# A nanobody against hydroxymethylglutaryl-CoA reductase

The target was hydroxymethylglutaryl-CoA reductase (NADPH) 1 from Gemmatimonadaceae.

Target sequence, possibly a single domain: MFFQSMLKKLYTIGSLQATDDGFRFQLKNRLLPAKLLGVRRVAVDGRDVPLDGAELVTGDGRVLRPSDVSPATPLEFDLGETFDVRLRGAPLAPGPHAIAIEFSSEPFGALALDVEDTLAG

Starting nanobody, numbered sequentially along the chain: QVQLQESGGGLVQPGGSLRLSCAASGSIFRIIIIGWYRQVPGKERELVATIQSNGETNFADSARGRFTISRGNAKNTVYLQMNNLKPEDTAVYYCWSLSRNSGLTDTWGQGTQVTVSS

This is the structural model for those sequences.
């Protein structure tokens, strides 16, 4: 119960924004240190978003793709660190959206979170 | 399936030391991470320190350099050694564990009061 509620706090509420070719949001580690071993799925309003154009932008400005993150090349995710997650897709309408994120981590394994965030018009 | 019991809290002067203990029982082989949170009245519980089953440790910035965390030889007890204590360390300290069974589950102890006061 507590761990699952903390997991939702990885998502920065209010960070959902439209971009030229999709949308972006921010993750910030407010939980426990971890290594990201892979991004498995992002969905908006129940529909999967293709990951082959996705980018992860670290707090120090590195641009990574989901394919750059694997058990062989894990990505550190320490307390206080942020990722700007950018995804390609159809324009999102202003208003509330359900966002689902599934990823692999160490030491926690496969994790999933669901949040609602609002895209400002 | 996991029960946690804290001990070792008390009243101490600034600059002093305390050692907290967390005794775990039940399905302890399933624990992947165990550690300590603390809570000041009116605030949310905050991380202090954790130790993973593989021995890796992590500390909140407020604890780094002053606190250490370890497991006893029997591996059913976790210790938090708190040195150079400050009034802002005053809180209820809770043991917390995360276990993997078919999914992830977490458990809290009842807490132990630490008071740092001149």
């Amino acid at each position: 119960m507590f761990f699952q509620s903390m997991l939702k706090k990885l998502y920065t509420i209010g960070s959902l924004q439209a971009t030229d070719d999709g949308f972006r949001f921010q993750l910030k580690n407010r939980l426990l240190p971890a290594k990201l071993l892979g991004v498995r799925r992002v969905a908006v309003d129940g529909r999967d978003v293709p990951l082959d154009g996705a980018e992860l932008v670290t707090g120090d400005g590195r641009v990574l793709r989901p394919s750059d993150v694997s058990p062989a090349t894990p990505l550190e995710f320490d307390l206080g660190e942020t990722f700007d997650v950018r995804l390609r897709g159809a324009p999102l309408a202003p208003g509330p959206h359900a966002i689902a994120i599934e990823f692999s981590s160490e030491p926690f394994g496969a994790l999933a979170l669901d949040v609602e965030d609002t895209l400002a018009g | 399936q996991v029960q946690l019991q804290e001990s070792g809290g008390g009243l101490v002067q600034p600059g002093g030391s305390l050692r907290l203990s967390c005794a775990a029982s039940g399905s302890i082989f399933r624990i992947i991470i165990i550690g300590w949170y603390r809570q000041v009245p009116g605030k949310e519980r905050e991380l202090v320190a954790t130790i993973q089953s593989n021995g890796e440790t992590n500390f909140a910035d407020s604890a780094r350099g002053r606190f250490t965390i370890s497991r006893g030889n029997a591996k059913n007890t976790v210790y938090l050694q708190m040195n150079n204590l400050k009034p802002e360390d005053t809180a209820v300290y809770y043991c917390w564990s995360l276990s993997r069974n078919s999914g992830l589950t977490d458990t809290w102890g009842q807490g132990t009061q630490v008071t740092v006061s001149s």

All structures, and all gains and losses described here, were computational estimates rather than measurements.

## CDR3 and the target's phenylalanines

The first variant combined W96M and L104E in the binder's CDR3. Trp96 had rested against target Phe2, Phe3, Met6 and Leu32, and Leu104 against Phe3. The prediction was that, if tested, it would come out far behind the starting design. No reliable binding geometry emerged. Losing a broad ring and placing a charge beside a phenylalanine could each have spoiled this nonpolar patch.

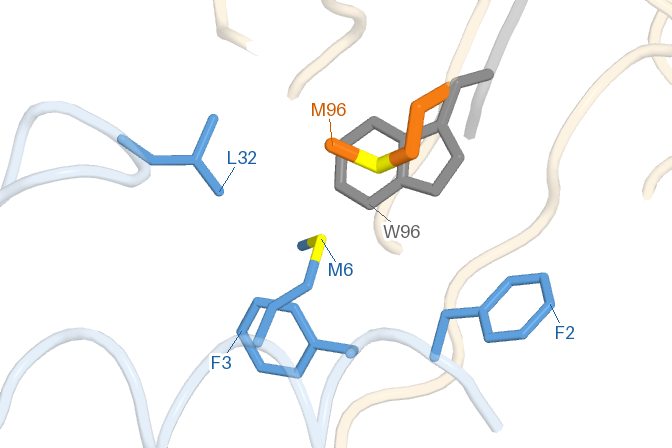
W96M beside target Phe2, Phe3, Met6 and Leu32, with the old side chain gray, the new one orange and target residues blue. Here and below, any dashes link polar atoms that lie close in one sampled model; a bond that most other predictions lack is treated as absent in the text.

I33W in CDR1 came with L104V. Ile33 had touched target Leu32, and Leu104 target Phe3. Predicted binding showed a large loss relative to the working design, still the starting sequence. The complex could not be modelled with confidence. Tryptophan may have been too bulky, or valine too short.

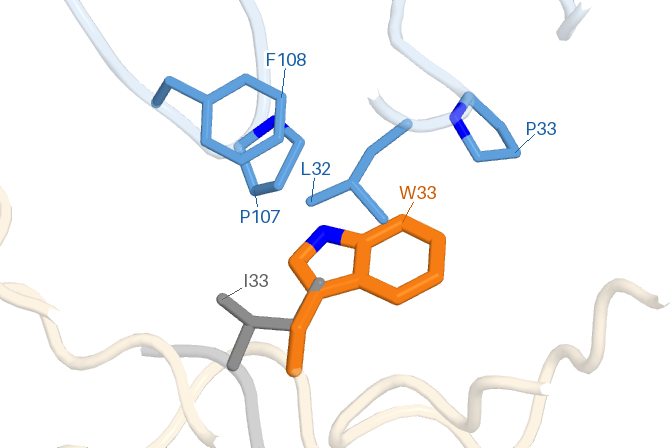
I33W near target Leu32, Pro33, Pro107 and Phe108.

N58D and R100E introduced two acids. Asn58 in CDR2 had lain against target Pro33, while Arg100 in CDR3 had hydrogen-bonded to the backbone of target Pro107 and Phe108. With the working design as reference, the computed result was worse. Asp58 kept the proline contact, but Glu100 found no lasting partner. Arginine can donate hydrogen bonds to backbone carbonyls and glutamate cannot, a likely source of the loss.

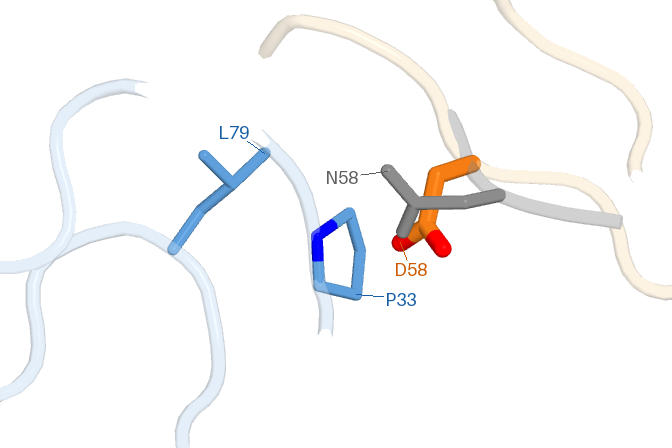
N58D beside target Pro33 and Leu79.

W96F and R100V replaced the tryptophan lying against target Phe2, Phe3, Met6 and Leu32, and the arginine bonded to the Pro107–Phe108 backbone. The binder's predicted hold was much weaker, and its placement was uncertain. A smaller ring might have underfilled the patch, and valine had no side-chain donor.

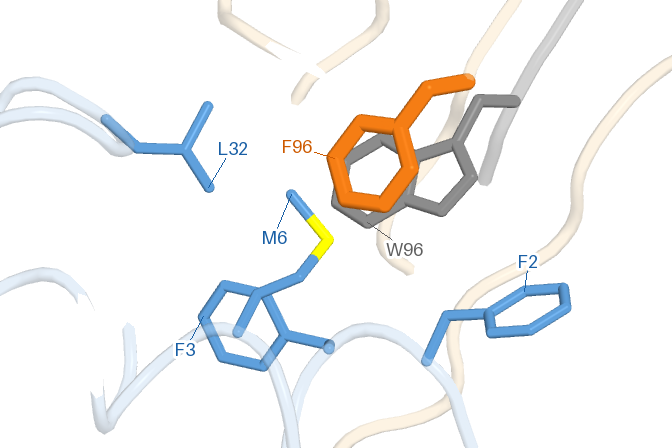
W96F with target Phe2, Phe3, Met6 and Leu32.

I32L and L98F altered two binder residues that met target Phe108, with Leu98 also reaching Phe3. Assessed against the target, the variant showed a large loss in predicted affinity. No dependable complex resulted. Both replacements were hydrophobic, which suggested that shape mattered as well as greasiness.

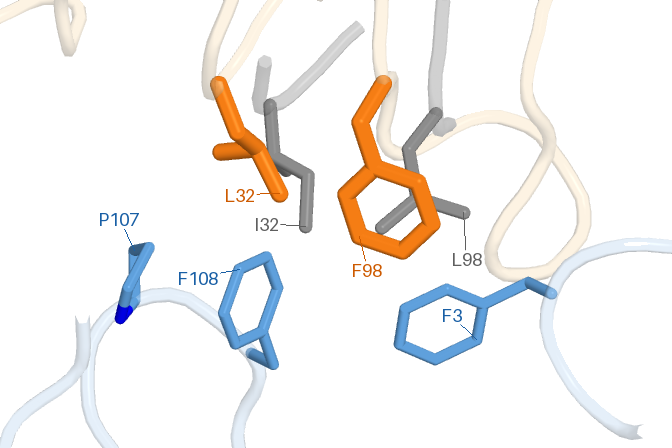
L98F and I32L among target Phe3, Pro107 and Phe108.

## CDR1 and CDR2 around target Leu32 and Pro33

I33V shortened the CDR1 residue touching target Leu32, and E56K reversed the charge of a CDR2 residue with no consistent target partner. If tested, this variant was expected to come out ahead of the working design. Val33 reached target Leu32 and Phe108, while Lys56 met Pro33 and formed a salt bridge with Asp78. Exchanging an acid for a base near that aspartate plausibly helped, though neither mutation was tried alone. Both were carried forward.

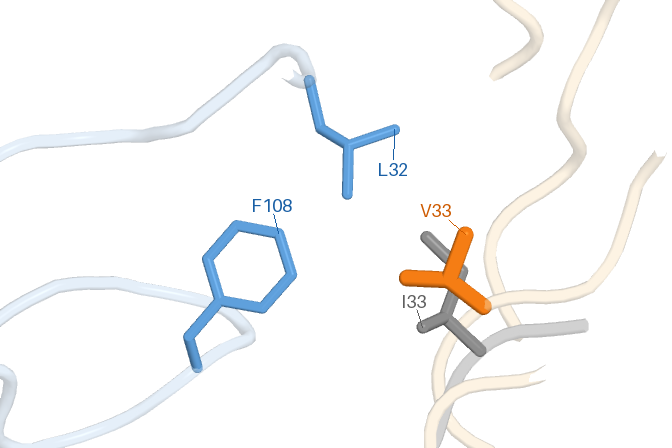
I33V next to target Leu32 and Phe108.

Q52Y and N58A followed in CDR2. Gln52 had hydrogen-bonded to the backbone of target Pro33 and touched Pro107, and Asn58 had leaned on Pro33. Computed binding showed a gain over the working design. Tyr52 retained the hydrogen bond and spread across target Pro33, Pro107 and Phe108, while Ala58 stayed against Pro33. The binder's framework Leu47 gained target Leu79, although Val33 drew back from Phe108. Aromatic rings sit well on prolines, so tyrosine may have added surface without sacrificing the polar bond. Both mutations joined the working design.

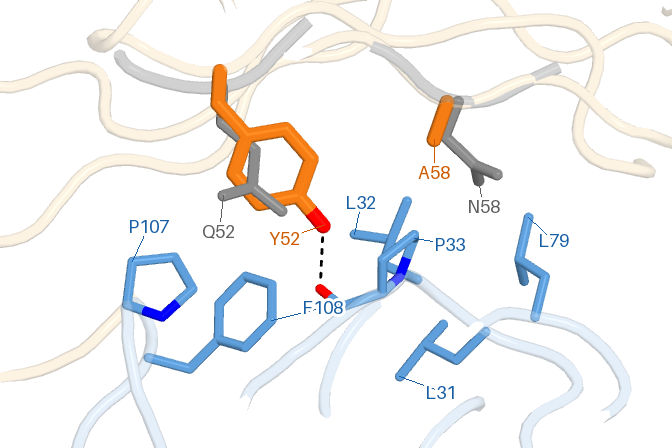
Q52Y and N58A with target Leu31, Leu32, Pro33, Leu79, Pro107 and Phe108.

Y52F and A58L revisited those positions, where Tyr52 had bonded to target Pro33 and covered Pro33, Pro107 and Phe108, and Ala58 had touched Pro33. The prediction was worse than for the working design. Phe52 contacted target Leu32 and Pro107 but made no hydrogen bond. Leu58 met target Leu79 instead of Pro33, and the binder's Leu47 lost Leu79. The missing hydroxyl or crowding by leucine could have been responsible.

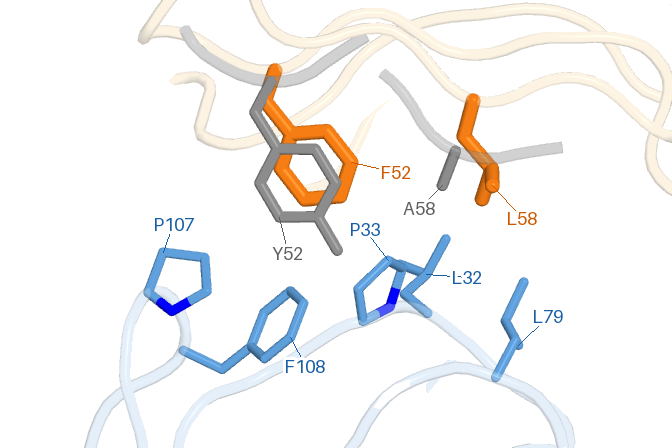
Y52F and A58L with target Leu32, Pro33, Leu79, Pro107 and Phe108.

## The middle of the interface

T50E and L98K put charges where Thr50 in CDR2 had touched target Leu32 and Leu98 had touched target Phe3 and Phe108. The modelled grip was far weaker, with no trustworthy arrangement of the two chains. Burying charges against hydrocarbon was probably costly.

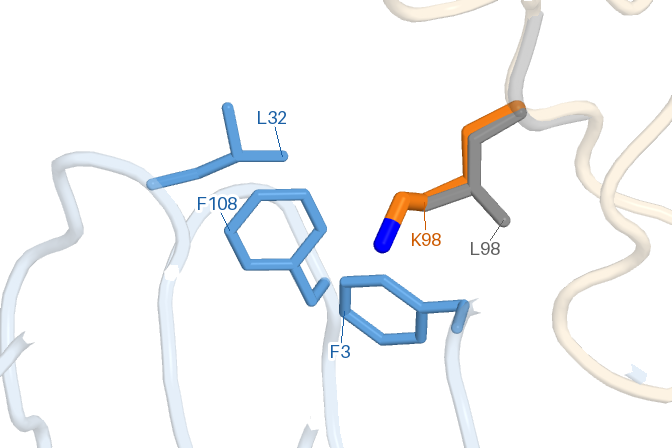
L98K, overlaid on the earlier design's pose, with target Phe3, Leu32 and Phe108.

T50F and L98Y placed rings at the same sites, facing target Leu32 and the Phe3–Phe108 pair respectively. Predicted affinity fell sharply. Both rings kept those partners, and the Lys56 salt bridge to target Asp78 reappeared. However, the binder's Ile32 lost target Phe108, Leu47 lost Leu79, and Arg100 lost its bond to Phe108. The extra bulk seemed to have displaced neighbouring contacts.

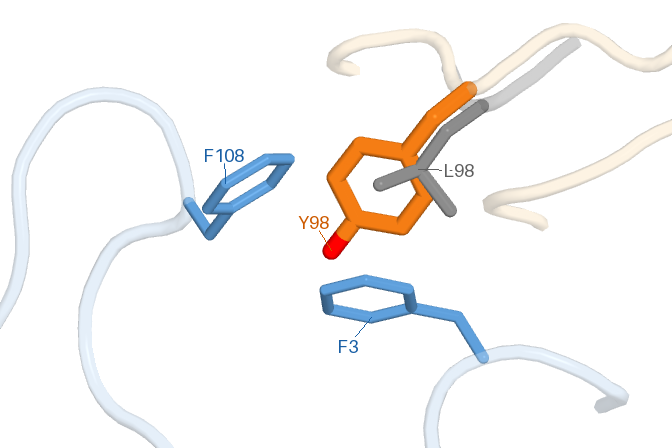
L98Y beside target Phe3 and Phe108.

L98D was paired with D106T. Leu98 had bridged target Phe3 and Phe108, while Asp106 in CDR3 had touched target Met1 and Phe2 and hydrogen-bonded to the backbone of Phe2 and Phe3. In a test, the variant was expected to trail the working design badly. Its position on the target was unresolved. Aspartate likely suited the exposed backbone amides at the start of the target's helix, but not the space between two rings.

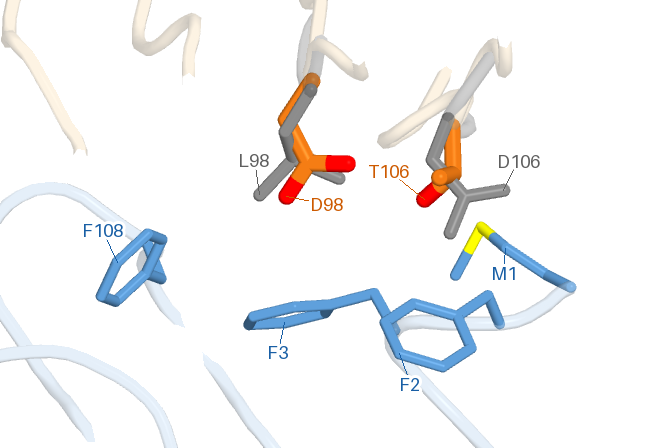
D106T and L98D, overlaid on the earlier design's pose, with target Met1, Phe2, Phe3 and Phe108.

T50K and R100M changed the threonine against target Leu32 and the arginine that lay on target Phe108 and bonded to the Pro107–Phe108 backbone. Computed binding suffered a large loss, and no convincing complex formed. Lysine brought charge to a nonpolar contact, while methionine offered length without arginine's donors. Either could have hurt.

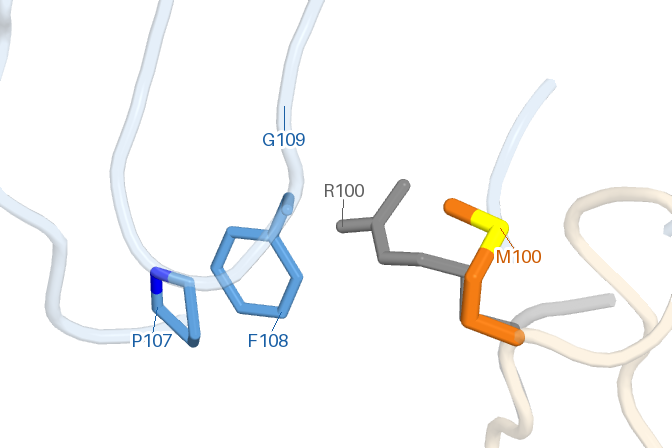
R100M, overlaid on the earlier design's pose, with target Pro107, Phe108 and Gly109.

## The target's N-terminus and the Phe108 loop

T105W and D106Q lay side by side in CDR3. Thr105 had only grazed target Met1, whereas Asp106 had touched Met1 and Phe2 and bonded to the Phe2–Phe3 backbone. Against the working design, the prediction was far worse. Trp105 reached target Met1 and Phe2, but residue 106 made only a main-chain hydrogen bond with Met1. The binder's Tyr37 lost target Phe2, and Trp96 lost Phe2 and Phe3. The new surface apparently came at the expense of the central packing.

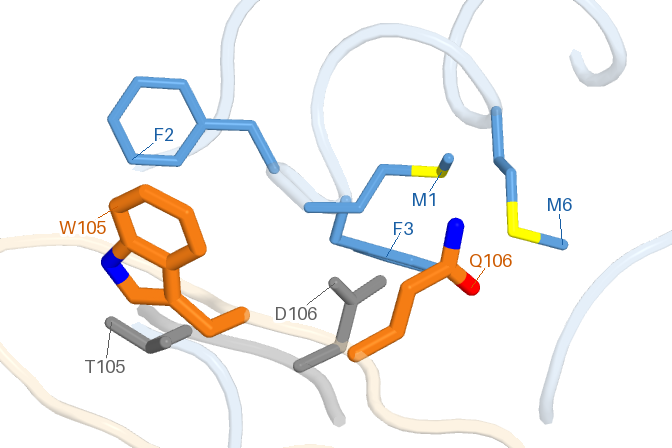
D106Q and T105W with target Met1, Phe2, Phe3 and Met6.

Y52M and L104S replaced the tyrosine spanning target Pro33, Pro107 and Phe108, and the leucine on target Phe3. The predicted hold was much weaker. Met52 kept both prolines but lost Phe108 and the hydrogen bond, and Ser104 merely brushed Phe108. The binder's Arg100 lost its bond to Phe108, and Asp106 lost Met1. Renewed contacts from the binder's Val33 and Lys56 evidently could not offset the thinner cover on the phenylalanines.

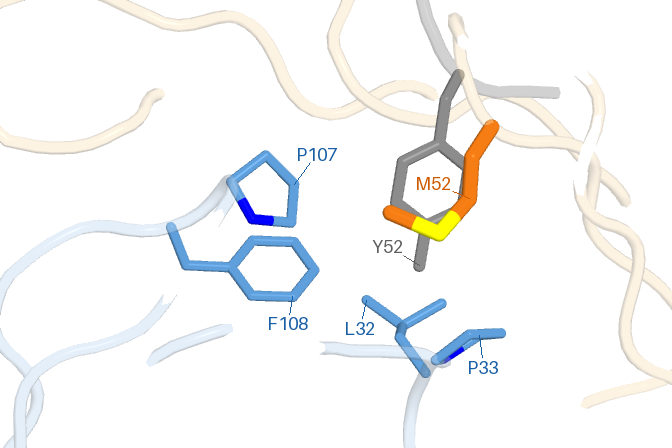
Y52M among target Leu32, Pro33, Pro107 and Phe108.

L98M and D106N were conservative changes to the leucine between target Phe3 and Phe108 and the aspartate bonded to the Phe2–Phe3 backbone. The variant showed a steep drop in computed affinity and could not be placed reliably. Asparagine lacked the charge that probably favored the helix end, though methionine's flexibility may also have cost something.

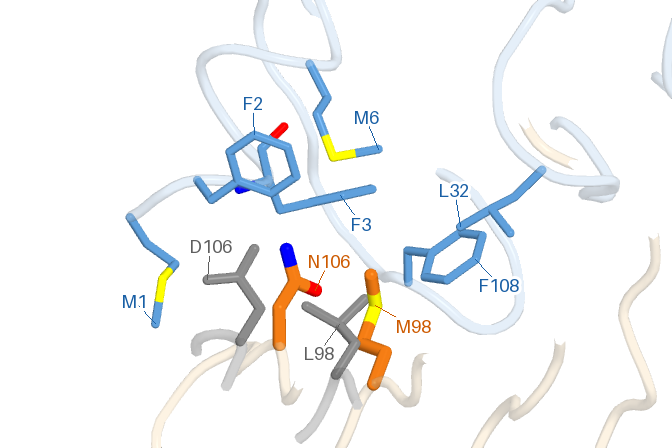
D106N and L98M with target Met1, Phe2, Phe3, Met6, Leu32 and Phe108.

L98M was then combined with L104F. Both leucines had touched target Phe3, and Leu98 also Phe108. If tested, this pair was expected to finish far behind the working design. Met98 preserved its partners, but Phe104 only skimmed target Met1, Gln4, Phe108 and Leu111. The binder's Arg100 and Asp106 lost their bonds to target Phe108 and Phe3 respectively. The ring perhaps did not fit where leucine had.

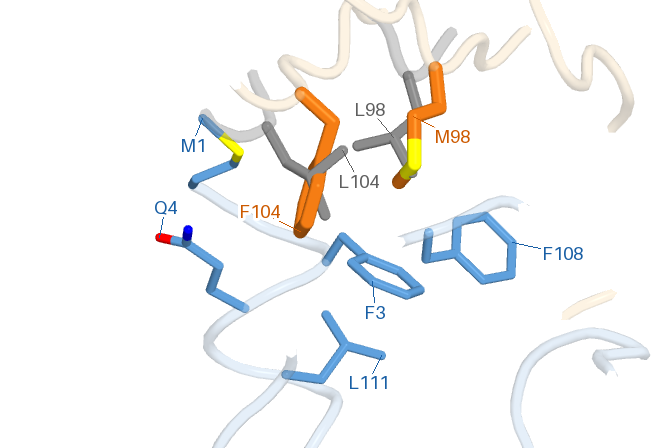
L104F and L98M with target Met1, Phe3, Gln4, Phe108 and Leu111.

R100H and D106N changed the binder's links to the target backbone at Pro107–Phe108 and Phe2–Phe3. Predicted binding showed a large loss. His100 hardly reached its loop, and Asn106 touched target Phe2 and Phe3 without hydrogen bonds. The binder's Tyr37 and Trp96 lost Phe2, although Tyr37 gained Met6 and Leu104 gained Phe108. Both sets of polar bonds had probably helped to position the nonpolar core.

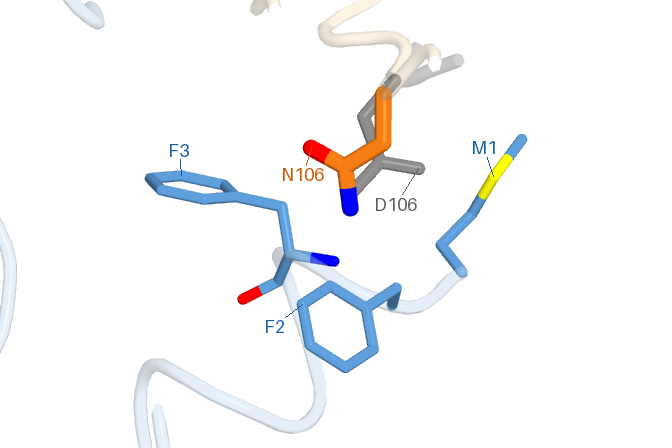
D106N beside target Met1, Phe2 and Phe3.

V33I restored the original residue where Val33 had lightly touched target Leu32 and Phe108, and Y52L replaced the ring across target Pro33, Pro107 and Phe108. The computed result was far worse than the working design. Ile33 settled against Leu32, but Leu52 retained only Pro107. The binder's Tyr37 and Trp96 gained target Met6, and Lys56 bridged to Asp78. As with the other replacements for Tyr52, the lost hydrogen bond and reduced coverage offered a likely explanation.

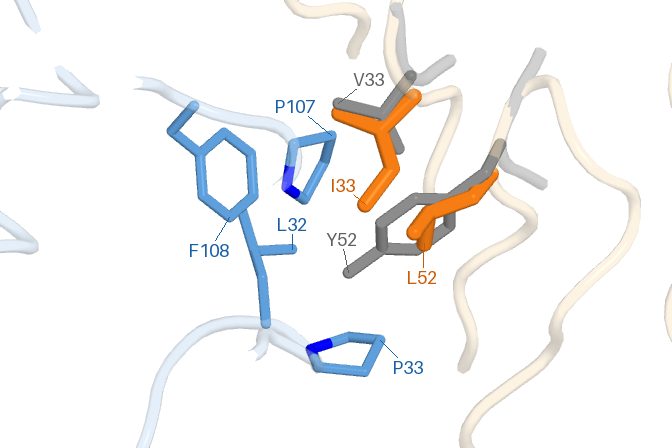
Y52L and V33I with target Leu32, Pro33, Pro107 and Phe108.

I32T and L98I changed two residues against target Phe108, with Leu98 also on Phe3. The predicted grip was weaker. Ile98 kept both partners, but Thr32 made only glancing contact with target Pro107 and Phe108, and the binder's Arg100 lost its bond to Phe108. The binder's Val33 and Leu104 gained Phe108, and Lys56 paired with Asp78. Threonine's polarity or isoleucine's branching may have unsettled the fit.

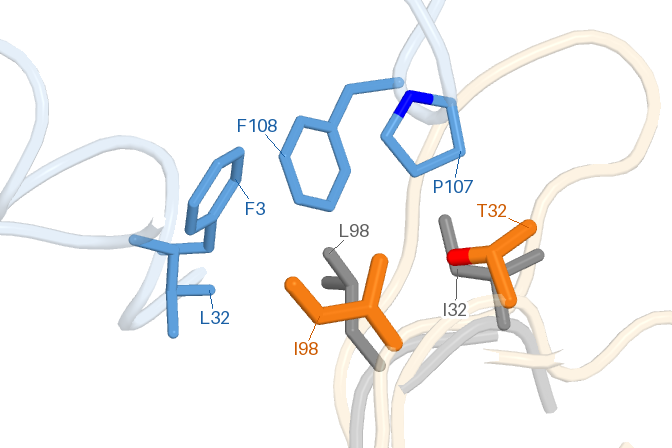
L98I and I32T with target Phe3, Leu32, Pro107 and Phe108.

## What the target asked of a binder

The best design carried I33V, Q52Y, E56K and N58A. It was predicted to bind far better than the start, with a confidently modelled interface.

Its sequence: QVQLQESGGGLVQPGGSLRLSCAASGSIFRIIVIGWYRQVPGKERELVATIYSNGKTAFADSARGRFTISRGNAKNTVYLQMNNLKPEDTAVYYCWSLSRNSGLTDTWGQGTQVTVSS

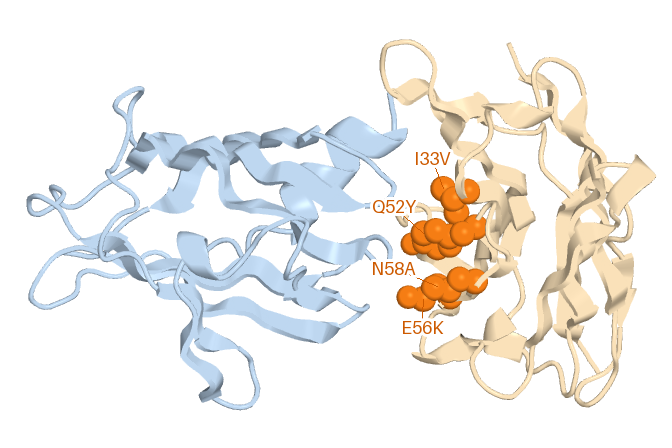
The whole final complex, with the target pale blue, the binder pale orange and side chains that differ from the start as orange spheres.

Because mutations came in pairs, each single-residue preference remained an inference. The predictions favored a closely fitted nonpolar surface over target Phe2, Phe3, Leu32 and Phe108. The binder supplied it with a broad ring at Trp96, aliphatic side chains at Ile32, Leu98 and Leu104, and a compact Thr50, supported by framework Tyr37, Leu47 and Trp108.

They also favored polar groups matched to the target's backbone: the binder's Asp106 at the Phe2–Phe3 helix end, Arg100 at Pro107–Phe108, and Tyr52 at Pro33, its ring covering the nearby prolines. Small residues at binder positions 33 and 58 accompanied the gains, and framework Glu44 paired with target Lys9. Lys56 could reach target Asp78, but that bridge was absent from the best design's model and present in several poorer ones.

The predictions argued against charges or large rings at binder positions 50, 98 and 104, against shrinking Trp96, and against giving up backbone hydrogen bonds, even through changes as mild as aspartate to asparagine or tyrosine to phenylalanine.